User: One leucine on a helix of the target, an HD/PDEase domain-containing protein from Candidatus Peregrinibacteria, touches all three helices of a minibinder. What surrounds it?

Target: MVPLSLATAIAERAHRDQHRADGNPYIEHPLAVIEILMAASTHLPCNIYAAAVLHDVIEDTELTYMDLVKSVGRPIATTVLGLSRPEKFFGESELDQEKRYLKQMCLVQSVEPGILLIKMADRIHNMETTRALSREKREQLFQITRDLYLPFFREIKEDQPPTLMYAYENLLAHLERLCRQPIPSGILTTV

Starting binder: MSRRADRNEVIAALAEAWASQHPDDDDDDEDELEALEAELDEYLSAPTPDDARFRRLLRRLSR

The predicted pose of the binder on its target:
Amino acid sequence: MVPLSLATAIAERAHRDQHRADGNPYIEHPLAVIEILMAASTHLPCNIYAAAVLHDVIEDTELTYMDLVKSVGRPIATTVLGLSRPEKFFGESELDQEKRYLKQMCLVQSVEPGILLIKMADRIHNMETTRALSREKREQLFQITRDLYLPFFREIKEDQPPTLMYAYENLLAHLERLCRQPIPSGILTTV
Amino acid sequence: MSRRADRNEVIAALAEAWASQHPDDDDDDEDELEALEAELDEYLSAPTPDDARFRRLLRRLSR
């Protein structure tokens, strides 16, 4: 089992000079994702938390899949890889890339079951922290969540293992509540 | 710089997970691995739903 403290140290180092749109250190996002997961269940396997804190390092840093295999093992590395958006094909729309991303995560869940819990928690945090985004980006985030992600999470729910279902249902309910609310007003236009 | 998951790397990671569950089955491993990788590639290359292929892949990966 990989200690969360080790995974957190790796993520802190990898994200050390990065900031969120609101100017805060980037590491605050993966740490908040962990808090959302802990609020959804007290009994998640440690590897889920380790993968959650690392979930953006392939996409946003120089760390590679093989770097993660060596440092935290294949289960966590595979989860983080599955959470990383696939390369766009030439001429592919953003929506089609996102659909391929969902299909990628669906397959990875068969070997790493916690991946969709992490994705839900990630999306929840992003929807709760839109103040620094432009109105257009906030609307896009909420629209794709309502139109693509919610139907997907509802549809795939029955494929979740029984041991993760409690957390899954809590996260899905949280995400549904966010989608029923009016889109929050932003403070700043993004640059 | 923002990076993306290489589809071949995802396929390799899934195939490695499958292979680790079947370490002693030498007679079928190369053919089954090749078939699995091809089916993963077809599934991951298209944005459209393909529930039949998805269910076949789930059965093979979730053993």

Model: Binder Leu14, Tyr43, Leu44, Phe54, Leu57 and Leu61 gather around that residue, target Leu107. Nearby, the binder's N-terminal loop pairs backbones with target Arg85 and Glu87. All structures and binding effects here are computed, not measured.

User: In the binder's loops, Asp6 grazes target Glu87, and the Ala46 backbone hydrogen-bonds to target Lys103. What does Asp6→Arg + Ala46→Ser do?

Model: The modelled interface improves, and this candidate becomes the parent sequence. Arg6 hydrogen-bonds to the target's Arg85 backbone, while Ser46 loses the Lys103 bond. Replacing an acid near Glu87 may relieve repulsion, but neither substitution is tested alone.

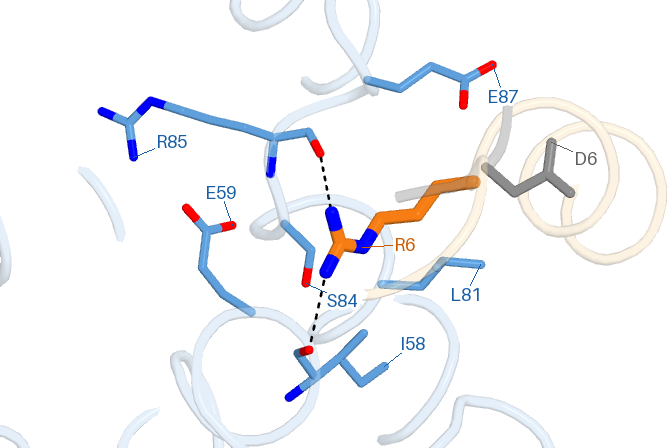
Asp6→Arg near target Arg85 and Glu87, with the old side chain gray, the new one orange and target residues blue. Here and below, any dashes link polar atoms that lie close in one sampled model; the text follows the consensus of the predictions, so the two can differ.

User: Next is Gln21→Glu + Phe54→Pro. Gln21 brushes target Val111, and Phe54, in helix 3, rests on target Lys103, Cys106 and Leu107.

Model: Predicted affinity decreases. Glu21 has no lasting contact, and Pro54 hardly reaches Cys106 and Leu107. Proline covers less surface and can disrupt a helix, though Glu21 may share the blame.

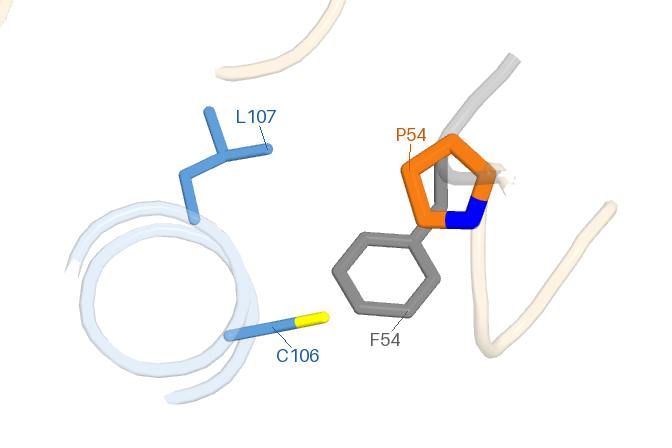
Phe54→Pro by target Cys106 and Leu107, with the old binder overlaid on the new pose.

User: What about Arg3→His + Glu9→Asn? Arg3 currently has no stable contact, while Glu9, in helix 1, lies against target Tyr65 and Leu81.

Model: This candidate is inferior by the score. His3 meets target Glu87 and Asn9 keeps both neighbors, so the contacts leave the decline unexplained.

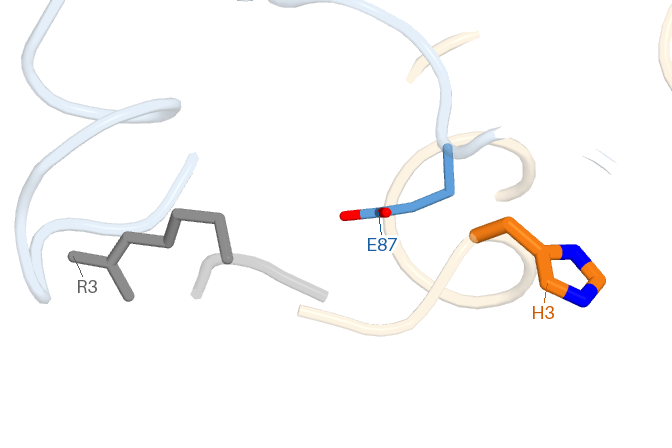
Arg3→His by target Glu87, with the old binder overlaid on the new pose.

User: Ser45, ending helix 2, just reaches target Phe89. How does Ser45→Phe fare?

Model: The modelled interface deteriorates sharply. Phe45 packs against Phe89, but binder Pro47 loses its contact there. The added ring may displace the loop from a better arrangement.

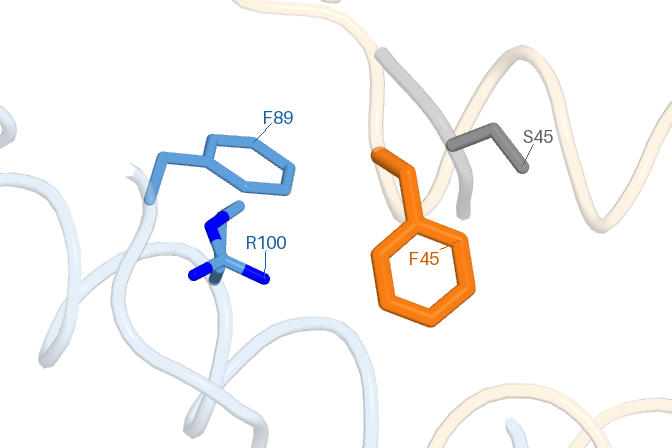
Ser45→Phe near target Phe89 and Arg100.

User: And Glu9→Met, where the glutamate touches target Tyr65 and Leu81?

Model: It is predicted to be harmful. Methionine touches the same pair, so perhaps the charge matters in a way the contacts don't show.

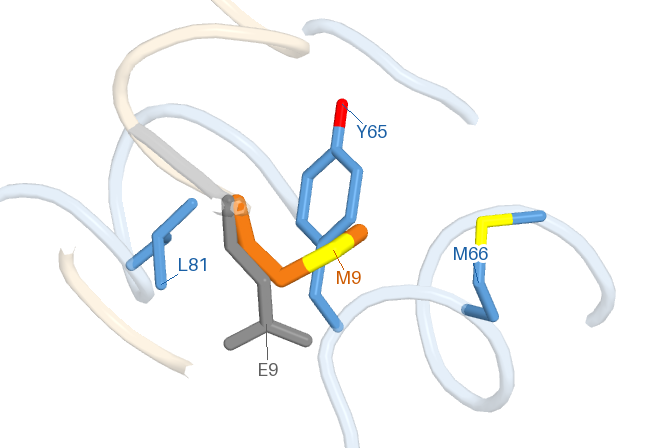
Glu9→Met beside target Tyr65, Met66 and Leu81.

User: Arg7→Lys + Glu9→Tyr changes that position along with Arg7, which skims target Phe89. What happens?

Model: The candidate is expected to be a weaker binder. Tyr9 adds target Met66, but Lys7 has no persistent contact, and binder Ala13 leaves target Tyr65 and Thr78. The ring may crowd helix 1, although the two effects cannot be separated.

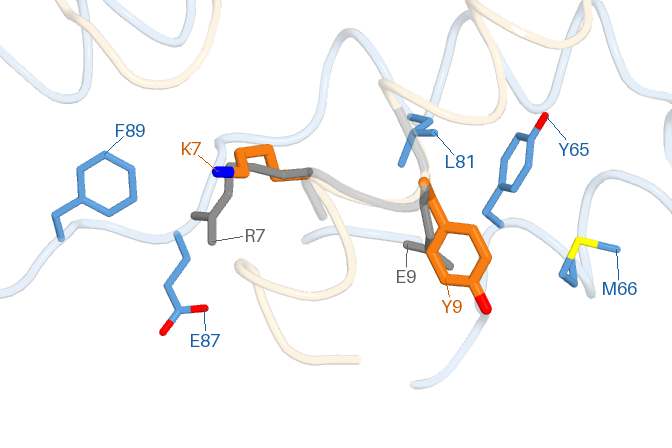
Arg7→Lys + Glu9→Tyr with target Tyr65, Met66, Leu81 and Phe89.

User: Pro49, in the loop before helix 3, lightly touches target Arg100. What comes of Pro49→Leu?

Model: Predicted affinity increases, making this the new parent sequence. Leu49 lies against target Lys99, Arg100 and Lys103, whose long hydrocarbon stems probably offer it a nonpolar surface despite their charged tips. Elsewhere, binder Arg3 gains target Glu59, while Arg6 loses its bond to Arg85.

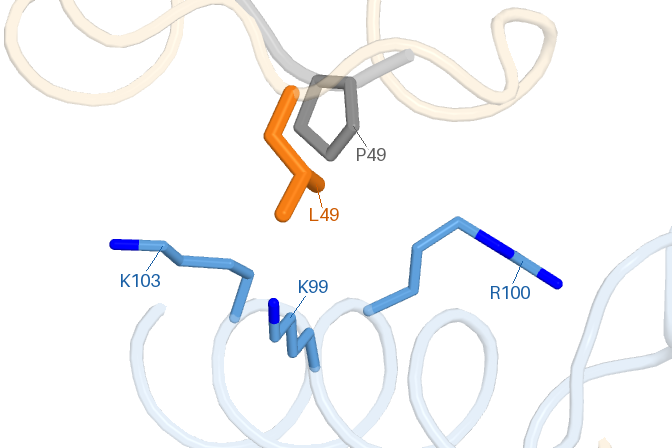
Pro49→Leu with target Lys99, Arg100 and Lys103.

User: Leu61, in helix 3, sits on target Leu107 and Ser110. What does Leu61→Trp give?

Model: The modelled interface deteriorates. Trp61 contacts target Val111 instead, and the binder shifts, breaking Arg3's hydrogen bond to the target's Leu63 backbone. The indole seems too bulky for the leucine's place.

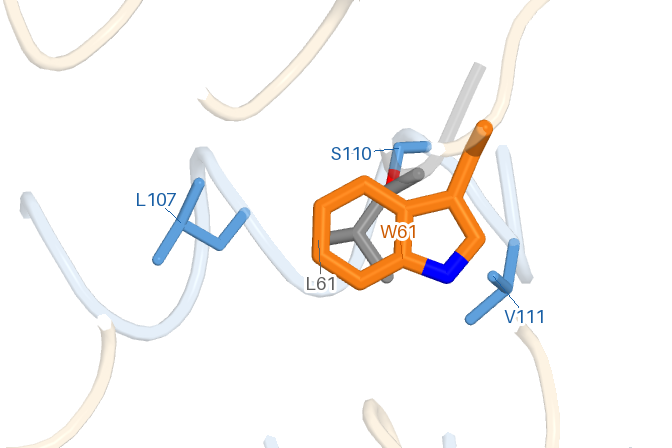
Leu61→Trp near target Leu107, Ser110 and Val111.

User: One turn earlier, Leu58 covers target Cys106 and Leu107. How about Leu58→Val?

Model: It is predicted to be harmless, with no gain, so the parent sequence stays. Val58 only grazes target Leu107 and Ser110, while binder Leu61 picks up target Val111, possibly compensating.

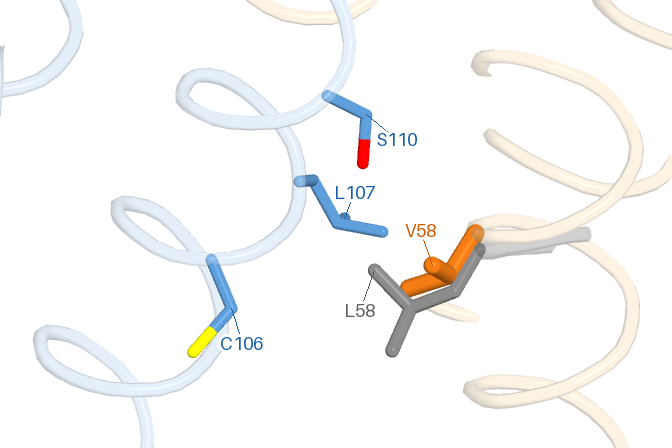
Leu58→Val near target Cys106, Leu107 and Ser110.

User: Ala35, in helix 2, makes no regular contact with the target. Does Ala35→Glu matter?

Model: Predicted affinity is about unchanged, and it is not adopted. Glu35 also stays clear of the target, presumably leaving its charge in solvent.

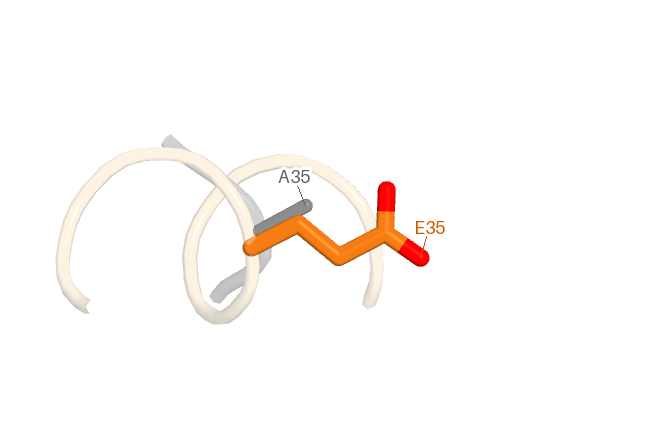
Ala35→Glu, with no target residue close enough to draw.

User: Glu16, in helix 1, leans on target Arg74. What follows from Glu16→Ile?

Model: This candidate is far inferior by the score. Ile16 still touches Arg74, but the binder moves, and its Arg3 and Arg4 lose contacts. Isoleucine branches close to the backbone and may fit awkwardly here.

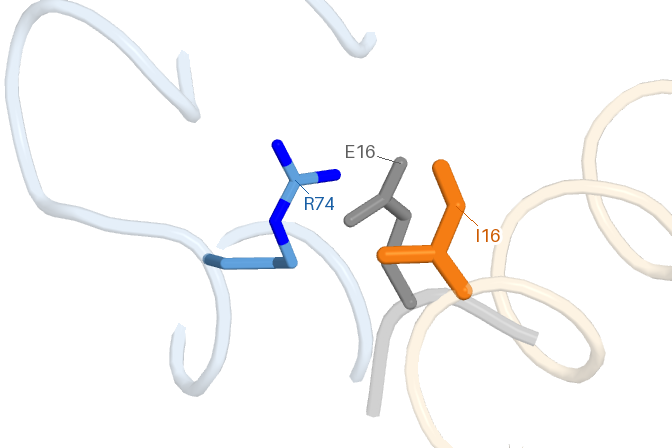
Glu16→Ile beside target Arg74.

User: Consider Arg4→Tyr + Asn8→Asp. Arg4 runs along target Arg85, Pro86 and Glu87, while Asn8 has no consistent partner.

Model: Predicted affinity falls. Tyr4 keeps those three neighbors and Asp8 finds none, but binder Arg3 loses its hydrogen bond. Both substitutions make the binder more negative near target Glu59 and Glu87, which may be unfavorable.

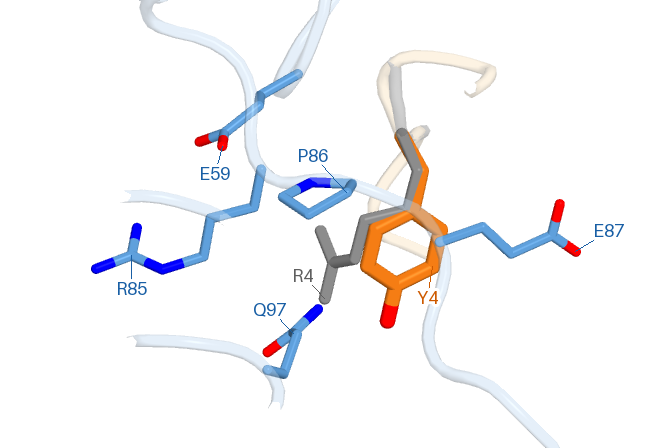
Arg4→Tyr with target Glu59, Arg85, Pro86 and Glu87.

User: What does Leu61→Phe do at the spot against target Leu107 and Ser110?

Model: It is expected to make a much weaker binder. Phe61 touches Ser110 and Val111 but leaves Leu107, and the pose changes. Both aromatics tried here give up Leu107, suggesting that leucine's shape matters more than added hydrophobic surface.

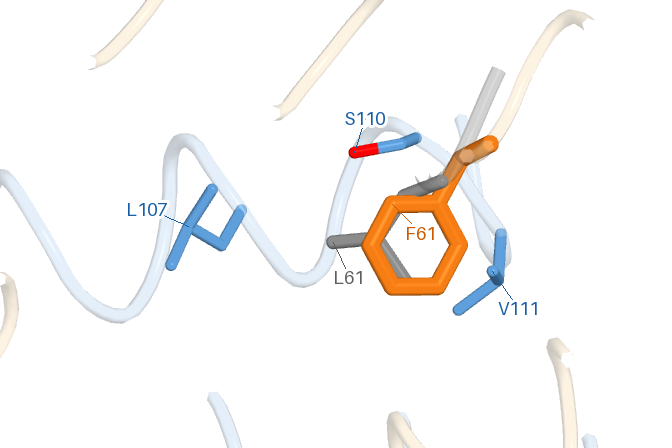
Leu61→Phe near target Leu107, Ser110 and Val111.

User: In the loop, Ser46 brushes target Phe89 and Arg100, and Pro47 rests on Phe89. What about Ser46→Val + Pro47→Val?

Model: The modelled interface deteriorates greatly. The Val46 backbone hydrogen-bonds to target Lys103, but Val47 leaves Phe89 and the binder repositions. Proline's ring may shape this loop, though its role is not isolated.

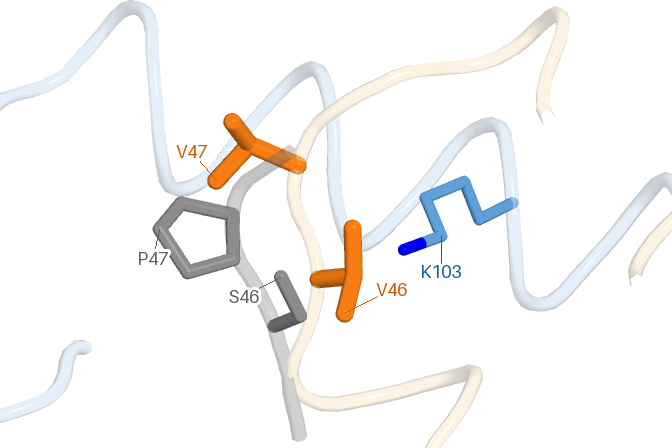
Ser46→Val + Pro47→Val by target Lys103, with the old binder overlaid on the new pose.

User: Asp26, in the acidic loop after helix 1, has no steady target partner. And Asp26→Gly?

Model: The score puts it about level with the parent sequence, which stands. Gly26 likewise makes no lasting contact, probably explaining the tolerance.

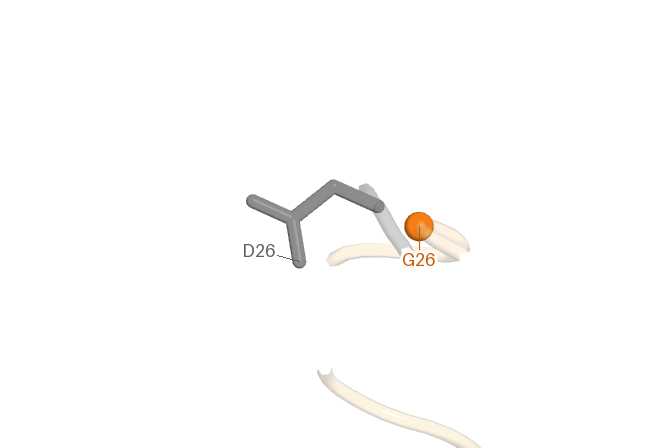
Asp26→Gly, with no target residue close enough to draw.

User: Glu9 now packs against only target Tyr65. How does Glu9→Leu compare?

Model: Predicted affinity decreases steeply. Leu9 adds target Leu81, yet binder Arg3 and Arg4 lose contacts. Every candidate replacing Glu9 scores lower, suggesting that its carboxylate is useful, although no salt bridge appears.

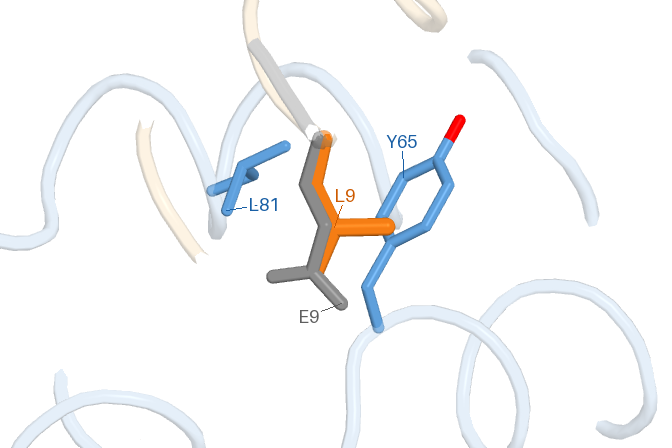
Glu9→Leu beside target Tyr65 and Leu81.

User: What of Glu16→Ala + Leu58→Val, changing the residues on target Arg74 and on Cys106 and Leu107, respectively?

Model: The pair is predicted to be harmless but no better, and is not kept. Ala16 still meets Arg74, and Val58 again makes only glancing contact. Both positions apparently tolerate a smaller side chain.

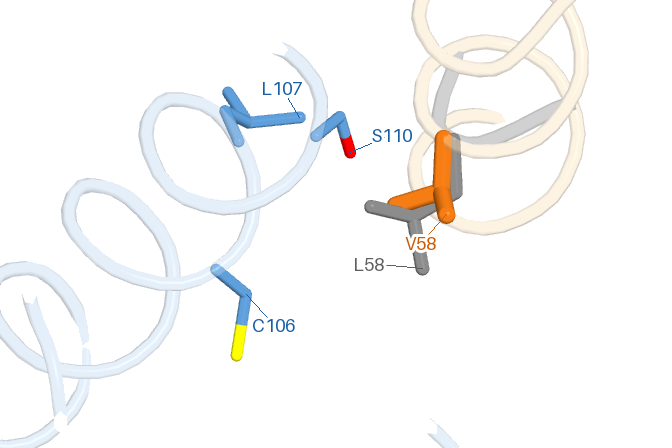
Leu58→Val, from the paired candidate, near target Cys106, Leu107 and Ser110.

User: And Glu16→Ala alone, next to target Arg74?

Model: The modelled interface holds about steady, so the parent sequence remains. Ala16 keeps the Arg74 contact. The charge thus seems dispensable, and isoleucine's penalty more likely reflects its shape.

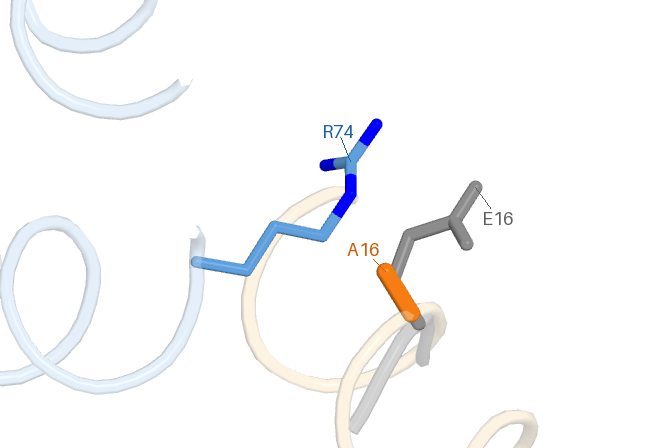
Glu16→Ala beside target Arg74.

User: Which design is best overall, and what does this target want?

Model: The best carries Asp6→Arg + Ala46→Ser + Pro49→Leu. It is far superior to the start by the score, with a confidently predicted interface.

Final binder: MSRRARRNEVIAALAEAWASQHPDDDDDDEDELEALEAELDEYLSSPTLDDARFRRLLRRLSR

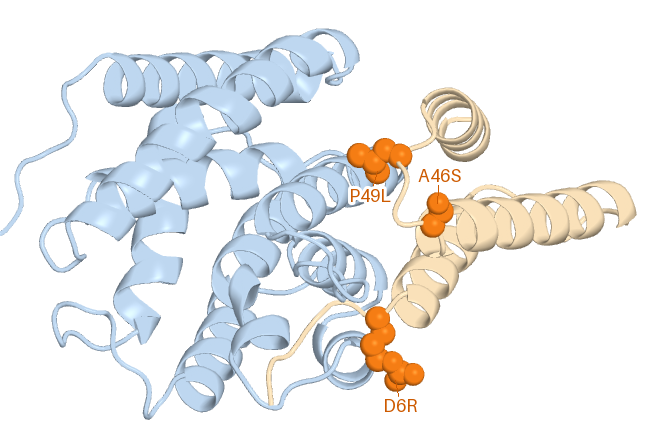
The final complex, with the target pale blue, the binder pale orange and the changed side chains as orange spheres.

The predictions favor a hydrophobic cluster around target Leu107, supplied by binder Leu14, Tyr43, Phe54, Leu57, Leu58 and Leu61. They also favor binder Leu49 against target Lys99, Arg100 and Lys103, Pro47 on target Phe89, and Glu9 beside target Tyr65. The binder's arginine-rich N-terminal loop lies along target residues 84 to 87, with Ala5 pairing backbones, though Arg6 is supported only together with Ser46.

The binder tolerates Ala16, Gly26, Glu35 and Val58 without predicted gain. The predictions argue against aromatics at 61, phenylalanine at 45, isoleucine at 16 and replacing Glu9, and, from paired substitutions only, against removing Arg4, Pro47 or Phe54. A new contact often fails to help when established ones are lost elsewhere.